The starting design is a nanobody modelled against ferrous iron transport protein A from Eubacteriales. Its CDR3 lies along a target strand and reaches a hydrophobic patch on a neighbouring helix, while CDR1 and CDR2 rest against an adjacent part of the surface. All structures and binding effects here are computed, and none has been measured.

Target sequence: MELGLDAMAPGQRGRIATLVGSGPMARRLGDLGFVQGTGITCLYRSPAGDPTAYGIRGTVIALRKQDAARVRVRL

Starting nanobody: QVQLQESGGGLVQAGGSLRLSCAASGRTVSKLVVGWYRQAPGKERELVATIDTDGRTIYADSVRGRFTIARDNAKNTVYLQMNSLNPEDTAVYYCNALDVSSPDSIIGSYWGQGTQVTVSS

Backbone model:
């Protein structure tokens, strides 16, 4: 099952399928490990609904919804 | 830059209590989402608890009802009160901070060095 990273619920684990788009933000995300095959866990969502914190490559990165939506994950 | 220093770890008997401290510098702790994570030998690091800038808290299922996260703004410190400890709580505990007030779209982590908690049976 494939979905946008922004739709991943806290507690879910998956692997990155694709990074949508190009440009500086896509490059930054790729450099941080948001590339095909990388394991990712959704850790918690801010009570305000944004940003969401994800576990990736041994660290925690929070993304706002619009940036998380650039990433496709497979559960 | 944000720096975090954990303290309060140690050896404790099962059923006992410990209080961990995470002292922050470089940023007022009320501007940070602060979390505790733990990593036991052979296991992945897991979320234990978080407290956000408005004081709202989230707990892992495994610790709900036993652990309490709290913030003391005057001391710029976040605490994890750990009660009813059992051997499965044995791990290195790490403090983590996210500066959600950052204008950056990608919010990275600041980590402490970790403090060991060992619960003997």
């Amino acid at each position: 099952m494939e979905l946008g990273l922004d739709a991943m619920a806290p507690g879910q684990r998956g692997r990155i399928a694709t990074l949508v788009g190009s440009g500086p933000m896509a490059r930054r995300l790729g450099d941080l490990g948001f590339v095909q095959g990388t394991g990712i866990t959704c850790l918690y969502r801010s009570p305000a609904g944004d940003p969401t914190a994800y576990g990736i490559r041994g660290t925690v990165i929070a993304l706002r919804k619009q940036d998380a939506a650039r990433v496709r994950v497979r559960l | 830059q944000v720096q975090l220093q954990e303290s309060g770890g140690g050896l404790v008997q099962a059923g006992g209590s410990l209080r961990l401290s995470c002292a922050a510098s470089g940023r007022t702790v009320s501007k940070l989402v602060v979390g505790w994570y733990r990593q036991a030998p052979g296991k992945e690091r897991e979320l234990v608890a978080t407290i956000d800038t408005d004081g709202r808290t989230i707990y892992a299922d495994s610790v709900r009802g036993r652990f309490t996260i709290a913030r003391d703004n005057a001391k710029n410190t976040v605490y994890l009160q750990m009660n009813s400890l059992n051997p499965e709580d044995t791990a290195v505990y790490y403090c983590n901070a996210l500066d959600v007030s950052s204008p950056d779209s990608i919010i990275g982590s600041y980590w402490g060095q970790g403090t060991q908690v060992t619960v003997s049976s």

Numbering is sequential along each chain, and residues belong to the nanobody unless marked as the target's. In CDR3, I106 nestles among target M25, R28, L29, L32 and L63, and I107 pairs its backbone with target A62. D104 forms a salt bridge with target R28, and S105 hydrogen-bonds to target D67. Y37, L98, S109 and W111 gather around target V60, while V33, T50 and I58 meet target Y44. Each design is made from, and compared with, the best so far, called the template.

L98I is predicted to bind worse. The side chain trades target V60 for target A62, although S109 picks up contact with that valine. Branching nearer the backbone may suit this spot on the strand less well.

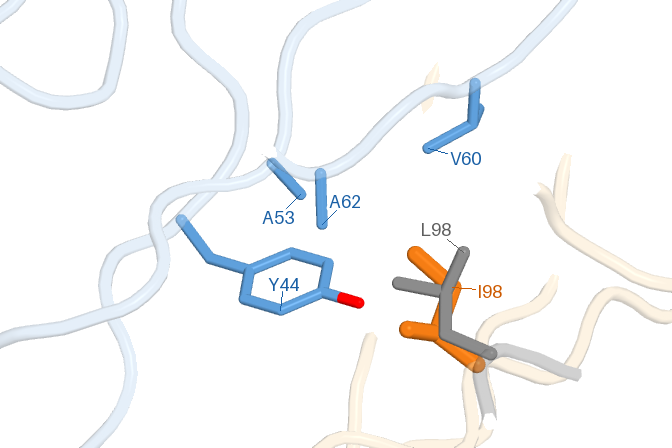
L98I beside target Y44, V60 and A62, with the old side chain gray, the new one orange and target residues blue, as in all close-ups. Only one of the repeated predictions is pictured each time, with dashes for its possible hydrogen bonds; the discussion ignores those that don't recur across predictions.

I58L+L98V+I106F underperforms in silico. L58 lets go of target Y44, and the shorter V98 only grazes the strand. F106 stays in the hydrophobic patch but exchanges target R28 for I61, and the D104 salt bridge disappears. Any of these losses could contribute.

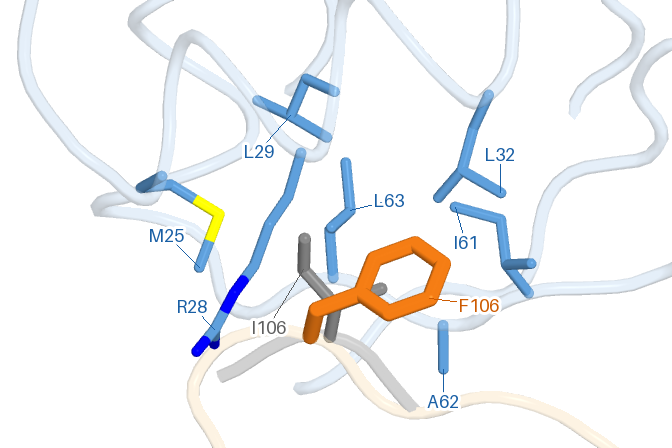
I106F among target M25, L29, L32 and L63.

With I58Y+S109Y, predicted binding is much weaker. The complex cannot be modelled reliably, so the new contacts are unknown. S109 had hydrogen-bonded to the backbone of target V60, where a tyrosine may be too bulky, but I58Y could also be responsible.

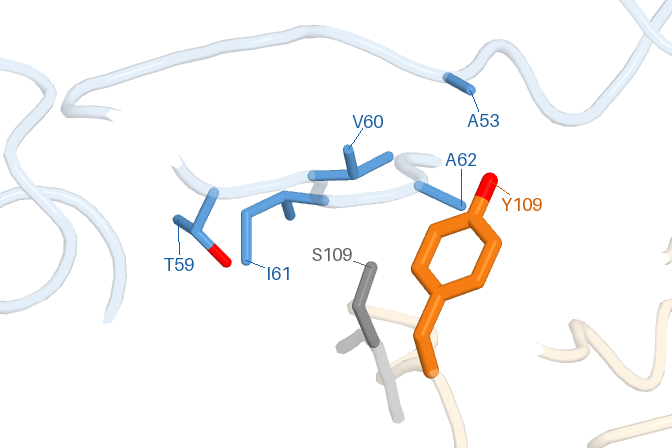
S109Y near target T59, V60 and I61.

L98F+I106L is expected to hurt binding. F98 spreads from target V60 onto Y44, A53, I61 and A62, and L106 keeps the isoleucine's partners while adding target I61. The contacts broaden, so they do not explain the decline.

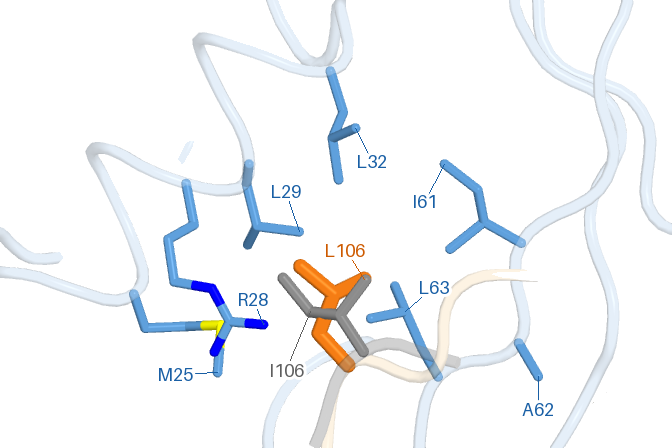
I106L among target M25, L29, L32 and I61.

T50N+I106E is predicted to diminish binding sharply. E106 withdraws from the hydrophobic patch, only brushing target R28 and A62. The nanobody shifts, and position 50 moves from target Y44 to L43. The cost of burying a carboxylate among methionine and leucines is a likely cause, though T50N is not tested separately.

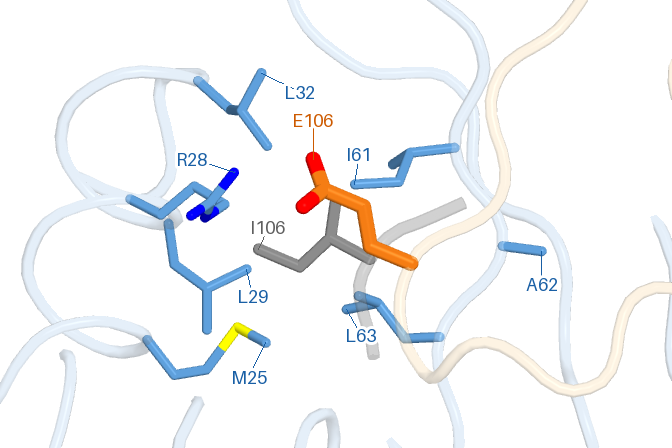
I106E beside target M25, R28, L29 and L32.

L98F+S105R leaves predicted binding about the same. F98 covers target A53 and A62 as well as V60. R105 replaces the hydrogen bond to target D67 with a salt bridge, but approaches the like charge of target R70, and D104 loses target R28. Gains and losses may cancel.

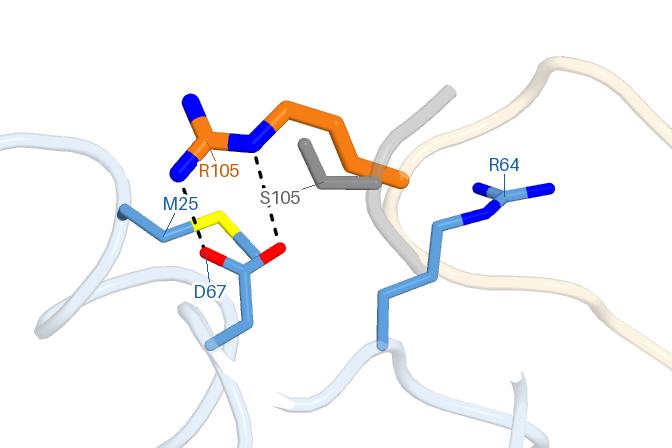
S105R near target M25, R64 and D67.

D104E is predicted to bind worse. The charge is unchanged, yet the longer side chain gives up the salt bridge to target R28 and only skims target R64. Farther away, T50 and I58 lose target Y44, and E44 loses its salt bridge to target R13, suggesting that the extra methylene disturbs how the nanobody sits.

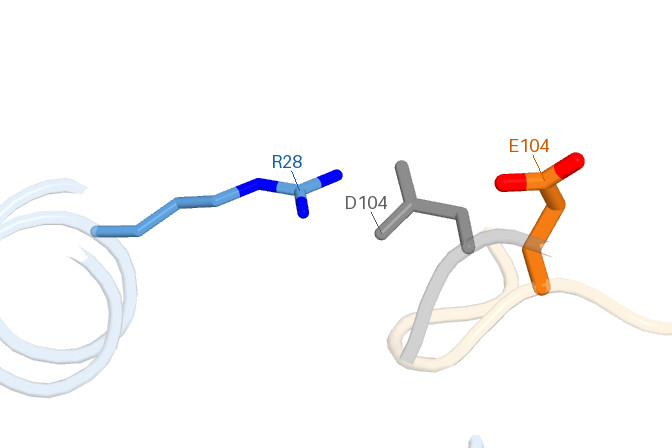
D104E beside target R28.

For L98Y+S105T, predicted binding is weaker. T105 preserves the hydrogen bond to target D67 and adds a backbone bond with target R64. Y98 leaves target V60 for A53 and A62, and its polar hydroxyl may be unwelcome on this nonpolar surface.

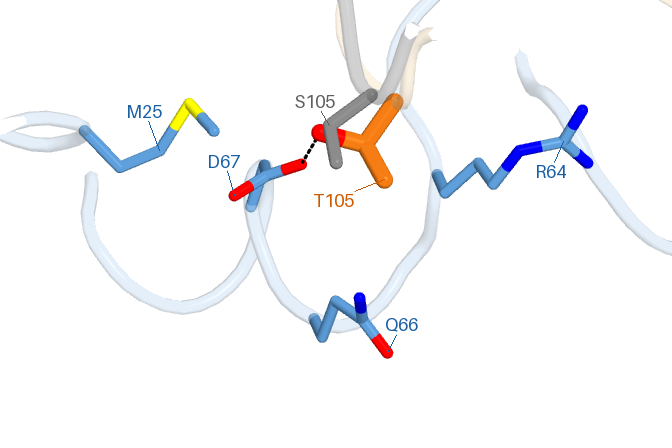
S105T near target R64 and D67.

L98Q+V100P+I107F underperforms in silico, and the nanobody docks differently. Q98 leaves target V60 for Q12 and R13, P100 loses the backbone bond to target R64, and F107 abandons target A62 for R13 and R15. The original strand pairing is gone, but no one substitution can be blamed.

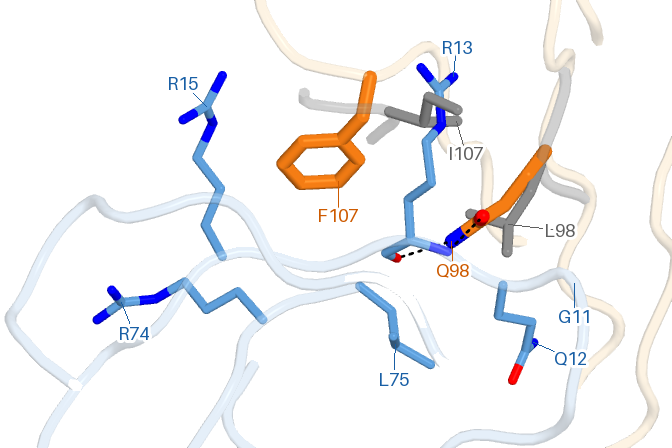
I107F and L98Q near target Q12, R13 and R15, with the old binder laid onto the new pose.

D52E+G108L is predicted to boost binding and becomes the template. E52 retains target P47 and also reaches target Y44. Where glycine made almost no contact, L108 leans against target L32 and I61, plausibly extending the hydrophobic cover beside I106. Either substitution may drive the gain, which comes despite the loss of the D104 salt bridge.

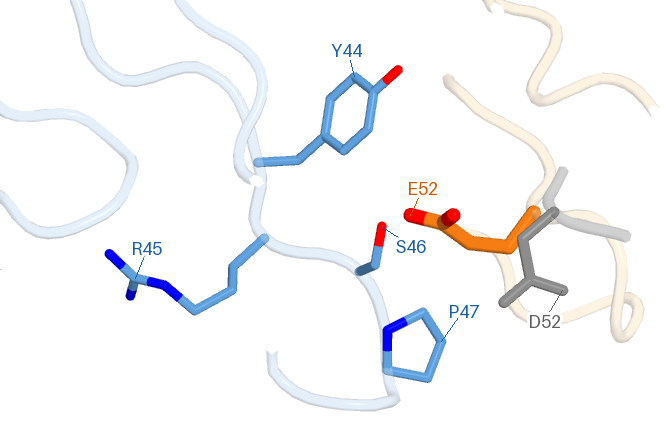
D52E beside target Y44 and P47.

E52I+S102Y is expected to hurt binding. I52 touches target Y44 and P47 just as the glutamate did, and Y102 keeps the backbone hydrogen bond to target R64 without finding a partner for its ring. The contacts offer no clear reason for the result.

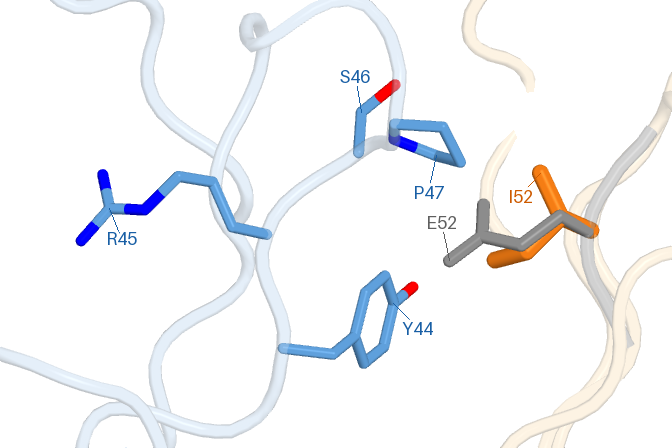
E52I beside target Y44 and P47.

D104L+S105Y is predicted to bind far worse, and no dependable pose emerges. In the template, D104 lies loosely against target R64, while S105 hydrogen-bonds to target R64 and D67. Two larger, more hydrophobic side chains may fit poorly at this charged edge.

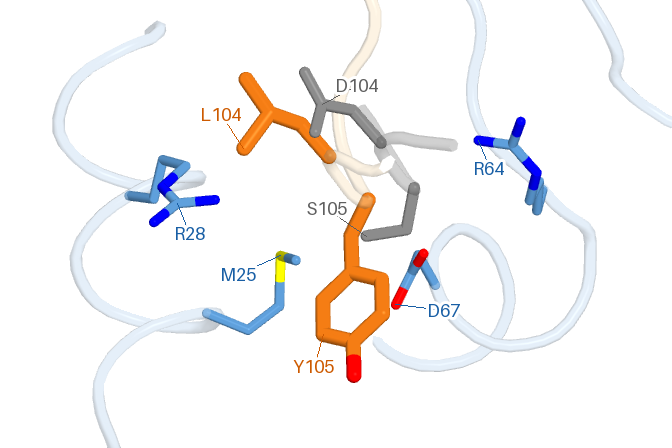
S105Y and D104L near target R28, R64 and D67.

V100P alone outperforms the template in silico and is carried forward. Proline keeps valine's contact with target P51 and its backbone bond to target R64. D104 gains a backbone bond to that arginine and I107 reaches target P51, although E52 and I58 lose target Y44. The ring may steady CDR3 in its bound shape. Its earlier showing alongside L98Q and I107F was thus a poor guide to its effect here.

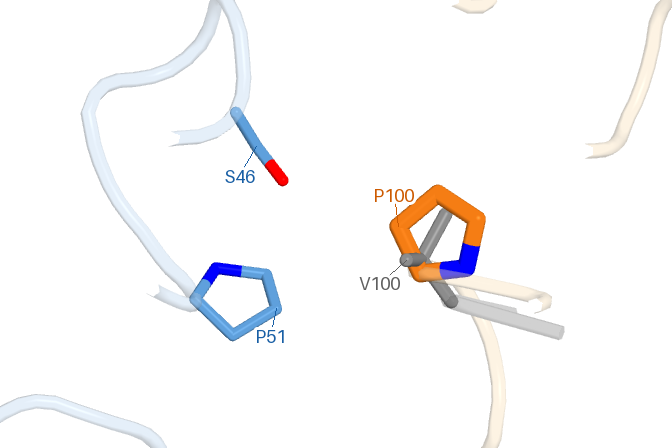
V100P beside target S46 and P51.

With V34T+E52V+S105V, predicted binding is stronger, and this design becomes the template. Position 34 has no lasting target contact before or after. V52 moves from target P47 to Y44, and neighbouring T53 gains a hydrogen bond to that tyrosine. V105 exchanges contact with target M25 for a backbone bond to target R64, and Y37 gains target G58 and T59. A closer fit around the tyrosine and the strand may account for the gain, but the credit cannot be divided.

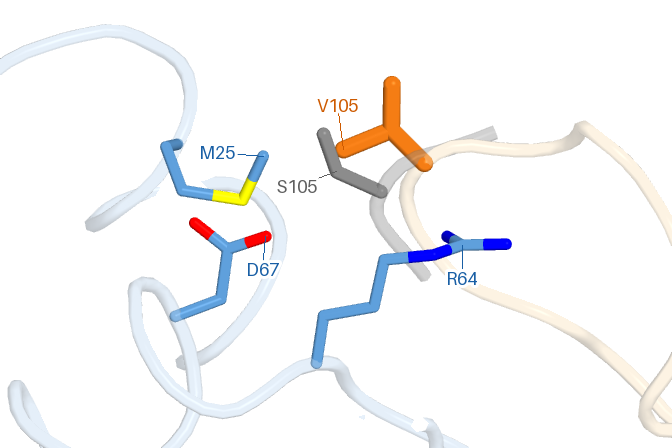
S105V near target M25, R64 and D67.

L98I+S109T is expected to hurt binding severely. L98 had spanned target V60, I61 and A62, whereas I98 holds only the alanine. T109 keeps a hydroxyl but loses serine's hydrogen bonds to target T59 and the V60 backbone. L98I was already unfavorable alone, and these lost bonds probably add to the cost.

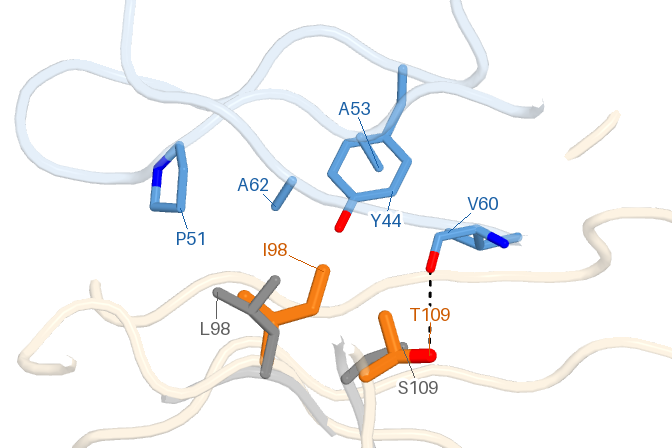
L98I and S109T near target V60 and A62, with the old binder laid onto the new pose.

R56L is predicted to diminish binding. The arginine only brushes target P10, L43 and Y44, and leucine makes no persistent contact. So small a change in contacts explains little, though a charged residue may suit this peripheral position better.

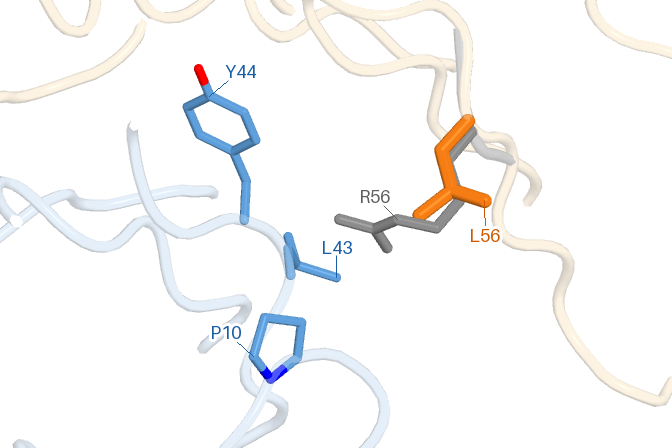
R56L near target P10, L43 and Y44.

The best design overall carries V34T+D52V+V100P+S105V+G108L. It is predicted to bind far better than the starting design, and its interface is modelled with confidence.

Final nanobody: QVQLQESGGGLVQAGGSLRLSCAASGRTVSKLVTGWYRQAPGKERELVATIVTDGRTIYADSVRGRFTIARDNAKNTVYLQMNSLNPEDTAVYYCNALDPSSPDVIILSYWGQGTQVTVSS

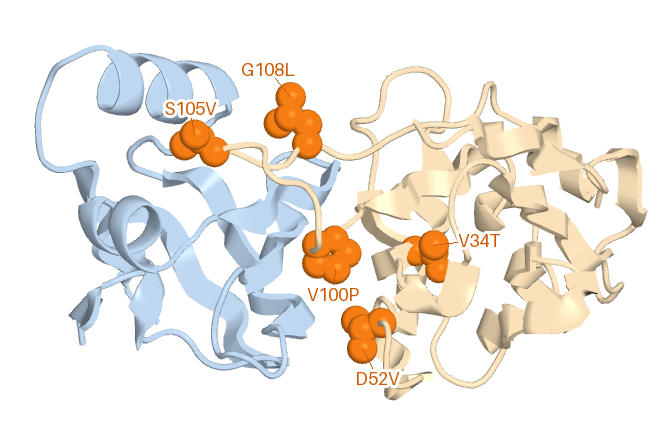
The final complex, with the target pale blue, the nanobody pale orange and side chains that differ from the start as orange spheres.

The predictions favor a binder that follows the target strand from T59 to A62 and covers the hydrophobic patch beside it. They favor isoleucine at 106 against target M25, L29, L32 and L63, leucine at 108 against target I61, and I107 paired through its backbone with target A62. Along the strand, leucine at 98 provides nonpolar contact and serine at 109 provides compact hydrogen bonding, supported by Y37 and W111. Proline suits position 100, and the loop that follows holds target R64 through backbone bonds, with no salt bridge to target R28 required. V33, V52 and T53 give target Y44 small nonpolar neighbours and a hydrogen bond.

The predictions argue against isoleucine at 98, glutamate at 104 and leucine at 56, each unfavorable alone. With less certainty, because the substitutions came in combination, they also argue against charge at 106, anything larger than serine at 109, and bulky hydrophobic residues at 104 and 105 together.